# Shaping a minibinder for a fungal arrestin-like protein

The starting design is a 67-residue minibinder built from strands, loops and a helix, and it finds no reliable resting place on its target, an arrestin-like N-terminal domain-containing protein from Mucorales. All structures and binding effects here come from computation, and none is measured in a laboratory.

Target, possibly a single domain: MALPLASVDVLELSNVLGSTKELFFDLHVKGRNGNLWSLQVQEAALSVFASSQYVPTSTLSDNETLPFPSANPLEFLGTVYQLDEPLIFPPAHFFHPRTHEAISQVQIKNPGKTKNDMSGNERWSYLIRYPYELTVRGVLKYQVLPFPFHTQVHSARVCHVSRIDPATGEISNAIEQTTCDDGIDAIM

Starting design: MIEEIEYPRGSIIRDGDRVTFSYVDPDDDFDGDDGPVVFQVLRNPTRRNLRFLEEIIRDAERRAARR

Modelled complex:
Amino acid sequence: MALPLASVDVLELSNVLGSTKELFFDLHVKGRNGNLWSLQVQEAALSVFASSQYVPTSTLSDNETLPFPSANPLEFLGTVYQLDEPLIFPPAHFFHPRTHEAISQVQIKNPGKTKNDMSGNERWSYLIRYPYELTVRGVLKYQVLPFPFHTQVHSARVCHVSRIDPATGEISNAIEQTTCDDGIDAIM
Amino acid sequence: MIEEIEYPRGSIIRDGDRVTFSYVDPDDDFDGDDGPVVFQVLRNPTRRNLRFLEEIIRDAERRAARR
């Protein structure tokens, strides 16, 4: 009777505001709730990365034998553990669950900064001067039952790449979603 | 329909459903040279988006005042 969210995916990012001290954007998530009650997604473990074609790269001799489009190293900006607002997926209507889009906000202060290392933040400050891509990758976490009964936490894996042009403020879905391929953020 | 709010180091310009944000962060000011300009366009911003813009400017102005 209790069903996990179906077809969970990040559709787009919008209203991206990037500065040396802040990264803020709206996260658009779709999902389909087959239950008779609303589901909320409040918790996450989303890793956010930036990349840019203007970052120097080494010669890619291995690329000649492994034609992966991976010339631009990812800069880790931070992890988001909680969304600013719960994503709410309304109950099925008249026995026909529908895909619903919910929006929340993500904020990362001092993107790329770690406890004792500002080098990622310094690279971030350079990246935001030119067209860049943001990769949001990880899981959204939720419980299906509406009461405070302890239930199994469900995870929905998501990954999305957007391109931001700071000169115009345009934001688009990246044509290539290659940083969403396996292995880049995996602990081996 | 066009509204503009000027700050010592930037501006917020609203034109219908479009908001243009421009700001120079004081921590990026290289000894009086103009630092990097943050230039962003928001489309259909929510009240929370707009409050966040004001918080960015307010925080930067506090940091500039401490210099």
């Amino acid at each position: 009777m209790a069903l996990p969210l179906a077809s969970v995916d990040v559709l787009e990012l919008s209203n991206v505001l990037g500065s040396t001290k802040e990264l803020f954007f709206d996260l658009h998530v779709k999902g389909r709730n087959g239950n008779l009650w609303s589901l909320q997604v409040q918790e996450a473990a989303l890793s956010v990365f930036a990349s840019s074609q203007y970052v120097p790269t080494s010669t890619l001799s291995d690329n000649e034998t492994l034609p992966f489009p991976s010339a631009n190293p990812l800069e880790f900006l931070g992890t988001v553990y909680q969304l600013d607002e719960p994503l709410i997926f309304p109950p099925a209507h008249f026995f026909h669950p529908r895909t619903h889009e919910a929006i929340s906000q993500v904020q990362i202060k001092n993107p790329g900064k770690t406890k004792n290392d500002m080098s990622g933040n310094e690279r971030w400050s350079y990246l935001i001067r030119y067209p860049y891509e943001l990769t949001v990758r990880g899981v959204l976490k939720y419980q299906v039952l509406p009461f405070p009964f302890h239930t199994q936490v469900h995870s929905a894996r998501v990954c999305h790449v957007s391109r931001i042009d700071p000169a115009t403020g345009e934001i688009s879905n990246a044509i290539e979603q290659t940083t969403c391929d396996d292995g880049i953020d995996a602990i081996m | 329909m066009i509204e503009e709010i000027e700050y010592p180091r930037g501006s917020i310009i609203r034109d219908g459903d479009r908001v243009t944000f421009s700001y120079v962060d004081p921590d990026d000011d290289f000894d009086g040279d103009d630092g990097p300009v943050v230039f962003q366009v928001l489309r259909n911003p929510t009240r929370r988006n707009l409050r966040f813009l004001e918080e960015i400017i307010r925080d930067a102005e506090r940091r500039a005042a401490r210099r």

Each variant is built on and compared with the template, the best design so far.

## Variant 1: phenylalanine 52 to glutamine

What happens when an aromatic residue in the binder's helix becomes polar?

Result: The variant ranks far higher and becomes the template. The binder now has a defined pose, with Gln52 resting against the target's Phe24 and hydrogen-bonding to its Gln105. Glutamine probably suits this mixed surface because its carbon stem can pack while its amide bonds, something phenylalanine cannot match.

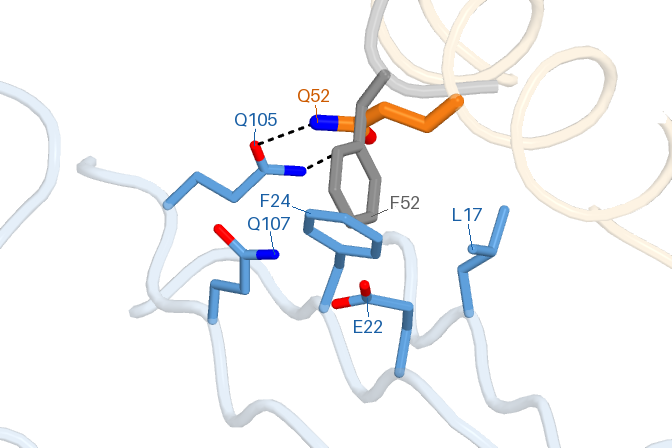
Phenylalanine 52 to glutamine near the target's Phe24 and Gln105, with the old side chain gray, the new one orange and target residues blue. The close-ups each come from a single predicted structure, whose polar contacts are dashed; the text follows the consensus of the predictions, so the two can differ.

## Variant 2: phenylalanine 30 to leucine

Does this loop position need a ring?

Result: Predicted binding is essentially unchanged, and the template stays. Neither side chain keeps a lasting hold on the target, so there is apparently little to lose.

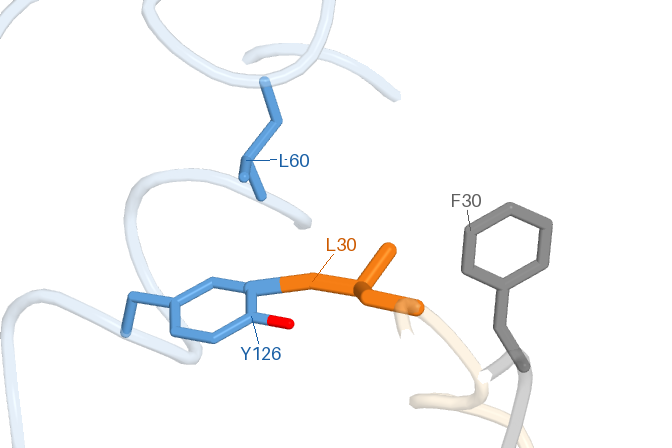
Phenylalanine 30 to leucine, with the old binder overlaid on the new pose, near the target's Leu60 and Tyr126.

## Variant 3: leucine 42 to threonine, glutamine 52 to methionine

What if the fourth strand gains a polar group and the helix loses one?

Result: The pair is predicted to be very damaging and is dropped. Thr42 still touches the target's Leu17 and adds a hydrogen bond to its Asn15. Met52 keeps the packing on target Phe24 but loses the bond to Gln105. That loss is a plausible cause, though the smaller side chain at 42 may contribute.

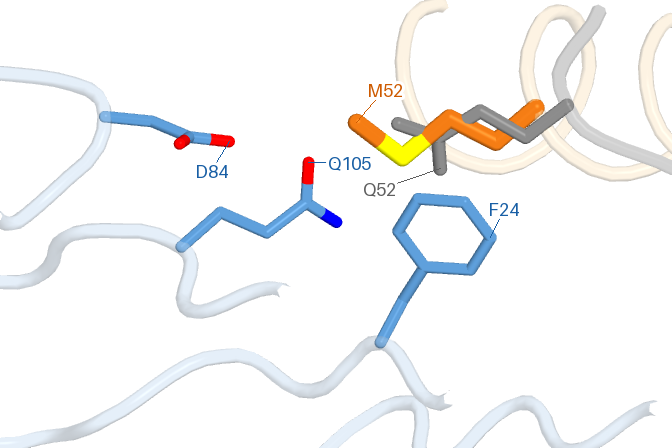
Glutamine 52 to methionine beside the target's Phe24, Asp84 and Gln105.

## Variant 4: valine 19 to alanine, asparagine 49 to histidine, glutamine 52 to phenylalanine

How does a trimmed third strand fare with two rings added to the helix?

Result: This variant ranks far lower and is discarded. No dependable pose remains. Val19 has no regular target contact in the template, but Asn49 bonds to the target's Asn15 and Gln52 to its Gln105. Restoring the starting phenylalanine could be enough to explain the fall, although the other changes cannot be cleared.

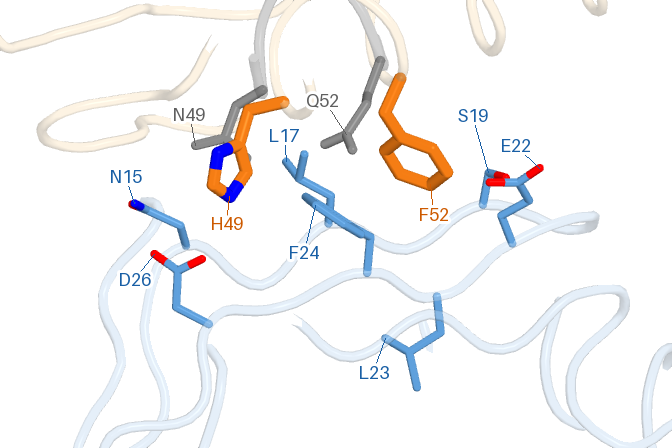
Glutamine 52 to phenylalanine and asparagine 49 to histidine near the target's Asn15, Leu17, Phe24 and Asp26.

## Variant 5: aspartate 29 to proline

Does a stiffer loop make a difference?

Result: Proline is predicted to be tolerated, without a clear gain, so the template stands. Where Asp29 has no persistent partner, Pro29 leans on the target's Glu122, and the binder's Phe30 meets target Tyr126. Extra contacts alone do not guarantee a higher rank.

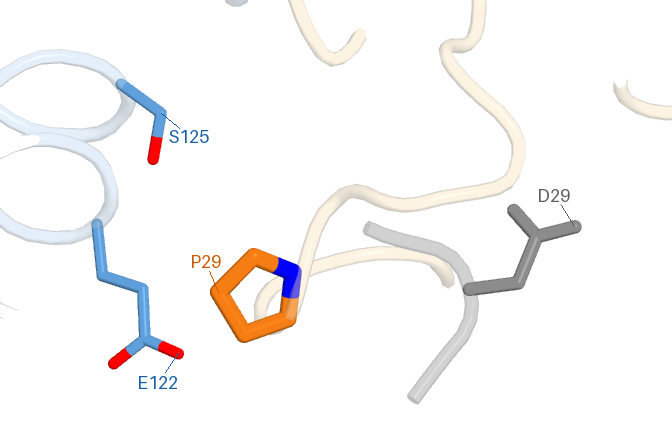
Aspartate 29 to proline, with the old binder overlaid, near the target's Glu122 and Ser125.

## Variant 6: valine 41 to leucine, asparagine 49 to histidine, leucine 53 to phenylalanine

What do larger side chains do on the fourth strand and helix?

Result: Predicted binding is sharply reduced, and none is kept. The pose shifts. Val41 forms a backbone hydrogen bond with the target's Pro166 and lies along its residues 167 to 169, whereas Leu41 touches only Gly169. His49 trades target Asn15 for Asp26, while Phe53 stays on Leu17. The added bulk may dislodge the strand, but no single change can be blamed.

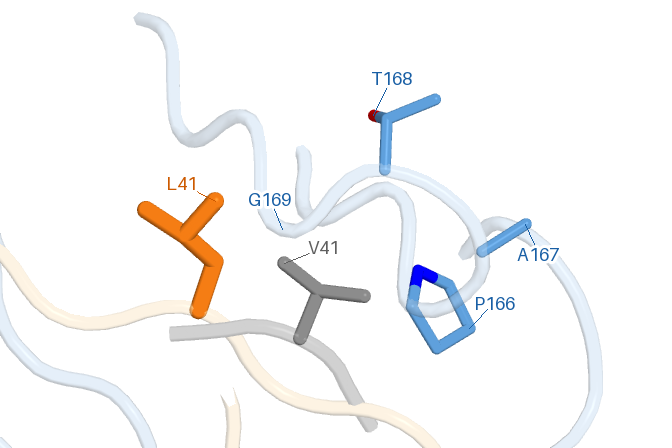
Valine 41 to leucine beside the target's Pro166, Ala167, Thr168 and Gly169.

## Variant 7: aspartate 28 to glutamate, glutamine 40 to glutamate, arginine 48 to glycine

How does more negative charge across loop, strand and helix play out?

Result: These changes are expected to hurt badly and are rejected. The pose becomes uncertain. Asp28 only grazes the target's Thr20, but Gln40 bonds to the target backbone at Val16 and Gly18, and Arg48 makes a salt bridge with target Asp84 and a hydrogen bond to Gln105. Glutamate lacks glutamine's hydrogen-bond donor and glycine has no side chain, so either could be costly.

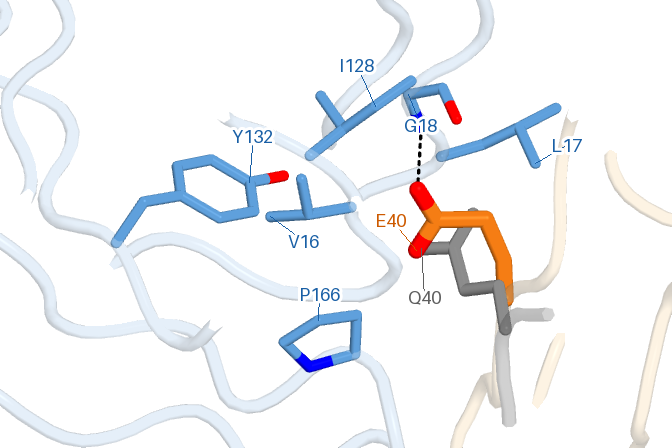
Glutamine 40 to glutamate near the target's Val16, Leu17, Gly18 and Pro166.

## Variant 8: isoleucine 56 to arginine

What does a positive charge do farther along the helix?

Result: The design ranks far lower, so isoleucine stays. Ile56 nestles against the target's Leu17, Ser19 and Glu22, and with arginine the binder has no settled pose. Despite the nearby glutamate, a long charged side chain probably fits poorly in this close-packed spot.

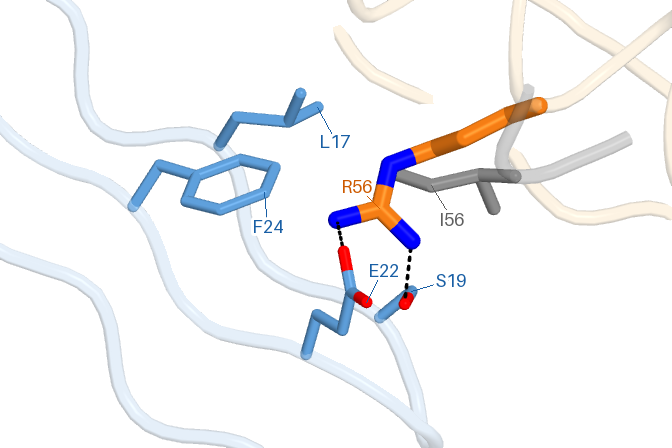
Isoleucine 56 to arginine near the target's Leu17, Ser19, Glu22 and Phe24.

## Variant 9: glutamate 4 to valine, aspartate 34 to proline, valine 38 to isoleucine

What follows from more nonpolar residues in two strands and a loop?

Result: The combination is predicted to be advantageous and becomes the template. Positions 4 and 34 have no consistent target contact before or after, and Ile38 packs on the target's Ile128 as valine does. The binder's Gln40 and Ile56 even lose touch with target Leu17. The contacts leave the gain unexplained, though fuller packing or a stiffer loop might contribute.

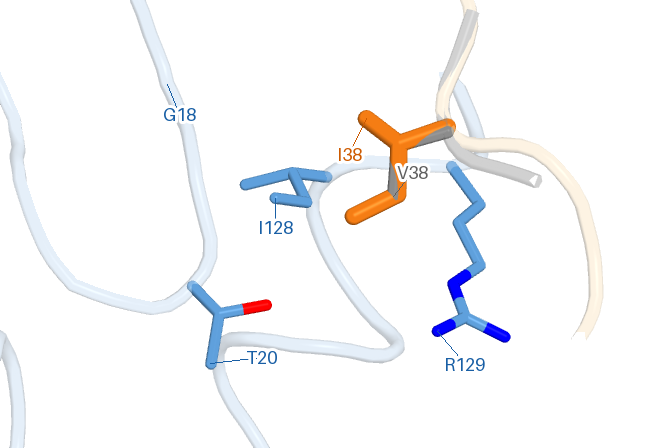
Valine 38 to isoleucine near the target's Ile128 and Arg129.

## Variant 10: valine 41 to isoleucine, glutamine 52 to leucine

How do two aliphatic replacements in strand and helix compare?

Result: Predicted binding is greatly reduced, and the template is retained. Ile41 preserves all of valine's contacts. Leu52 packs on the target's Leu17 and Phe24 but cannot bond to its Gln105. As with methionine, the missing amide is the likelier culprit, though it is not isolated here.

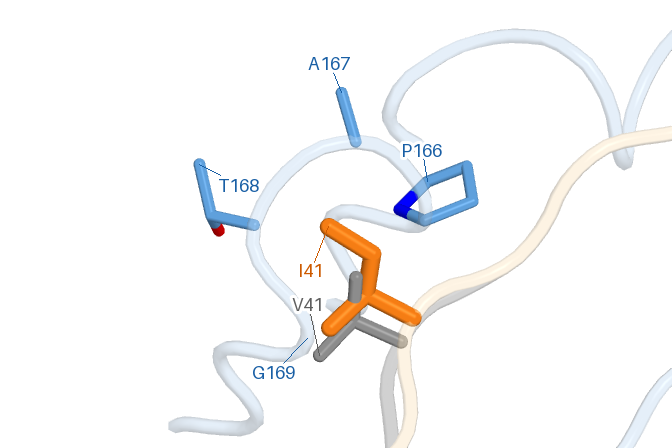
Valine 41 to isoleucine beside the target's Pro166, Ala167, Thr168 and Gly169.

## Variant 11: aspartate 29 to proline, arginine 47 to glutamate

What does the loop proline do alongside a charge reversal in the helix?

Result: This variant ranks higher and takes over as the template. Pro29 again meets the target's Glu122, and Phe30 its Tyr126. The backbone of binder Pro36 now bonds to target Arg129, and binder Arg18 to the target backbone at Thr168. Position 47 stays clear of the target. Since proline alone is neutral in variant 5, the gain may depend on Glu47 or the newer template.

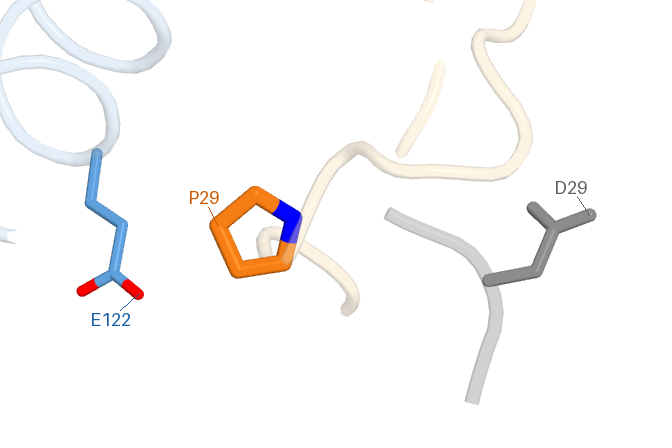
Aspartate 29 to proline, with the old binder overlaid, beside the target's Glu122.

## Variant 12: phenylalanine 30 to leucine, proline 36 to serine, leucine 53 to methionine

How does the design respond to more flexible residues in loop and helix?

Result: All three together are predicted to be tolerated, leaving the template in place. Leu30 gives up phenylalanine's packing on the target's Tyr126 and Arg129. Ser36 keeps the backbone bond to that arginine, and Met53 still covers target Leu17. New packing by the binder's Phe21, Gln40 and Leu42 may offset the losses.

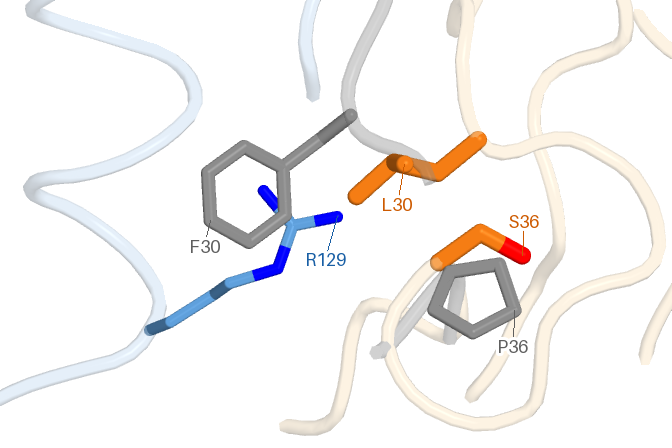
Phenylalanine 30 to leucine and proline 36 to serine, with the old binder overlaid, near the target's Arg129.

## Variant 13: phenylalanine 30 to leucine, phenylalanine 39 to arginine, aspartate 59 to glutamate

What if loop and strand each lose a ring while a helix acid lengthens?

Result: The set is expected to hurt greatly and is not adopted. Leu30 keeps phenylalanine's partners, and position 59 has none either way. Phe39 brushes the target's Ile128, Pro166 and Ala167, while Arg39 brushes only Pro166. The binder's Arg18 and Tyr23 each lose a hydrogen bond to the target. Charge beside a nonpolar patch is a reasonable but unproven explanation.

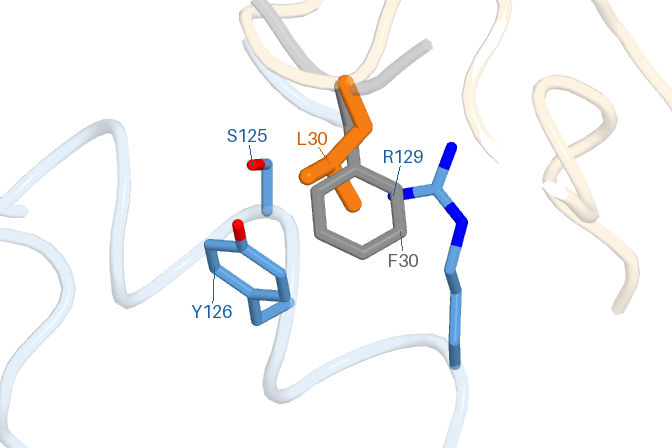
Phenylalanine 30 to leucine near the target's Ser125, Tyr126 and Arg129.

## Variant 14: tyrosine 7 to phenylalanine, arginine 14 to isoleucine, phenylalanine 30 to leucine

What comes of making the first two strands less polar along with the loop leucine?

Result: The variant ranks lower and is set aside. Positions 7 and 14 remain without firm target contacts, and Leu30 holds on to the target's Tyr126 and Arg129. The contacts do not account for the decline.

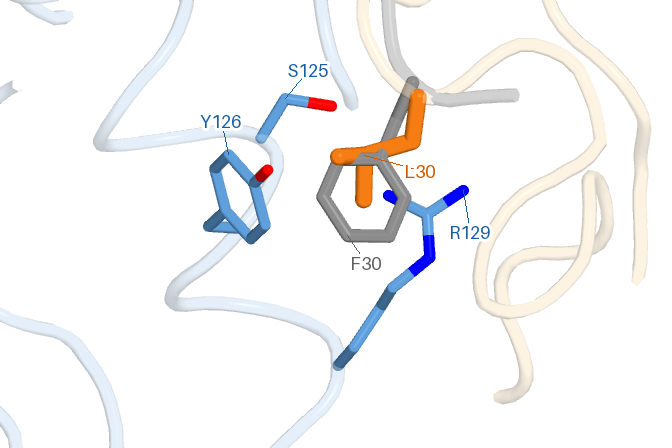
Phenylalanine 30 to leucine beside the target's Ser125, Tyr126 and Arg129.

## Variant 15: glutamate 6 to asparagine, threonine 20 to valine

Do these changes in the first and third strands matter?

Result: Predicted binding is about the same, and the template remains. Neither position engages the target before or after. The binder's Arg18 loses its bond to target Thr168 at no evident cost.

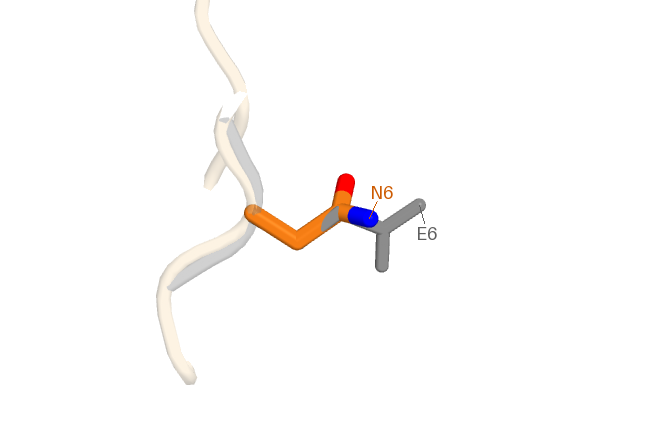
Glutamate 6 to asparagine, with no target residue near enough to draw.

## What this target wants

The best design is variant 11, which ranks far above the start and has a confidently predicted interface. It carries Val4, Pro29, Pro34, Ile38, Glu47 and Gln52.

Final design: MIEVIEYPRGSIIRDGDRVTFSYVDPDDPFDGDPGPVIFQVLRNPTERNLRQLEEIIRDAERRAARR

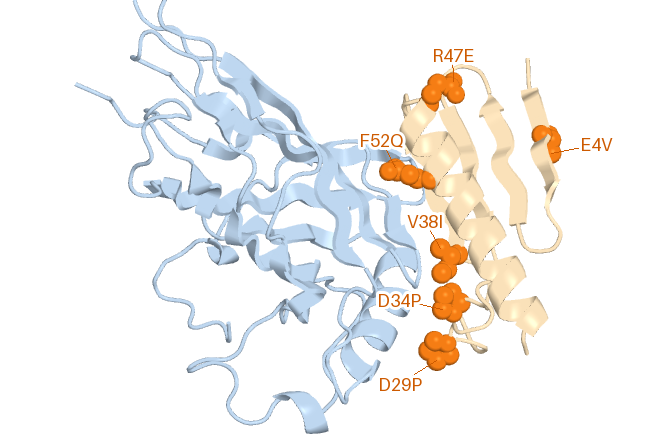
The final complex, with the target pale blue, the binder pale orange and side chains that differ from the start as orange spheres.

On the binder's helix, the predictions most clearly favor glutamine at 52, which both packs on the target's Phe24 and bonds to its Gln105. They also support a positive Arg48 opposite target Asp84, a small polar Asn49 by Asn15, and nonpolar residues at 53 and 56 against Leu17 and Ser19.

On the fourth strand, the models favor nonpolar residues at 38, 39 and 42, an amide at 40 for the target's backbone, and Val41 along target residues 166 to 169, though these preferences come from combined changes. The binder's loop, including Pro29, Phe30 and Pro34, rests against the target's Glu122, Tyr126 and Arg129, and can tolerate leucine at 30.

The predictions argue against arginine at 56 and nonpolar replacements at 52. Less certainly, they discourage charge at 39 or 40, removal of Arg48, and added bulk at 41 and 49.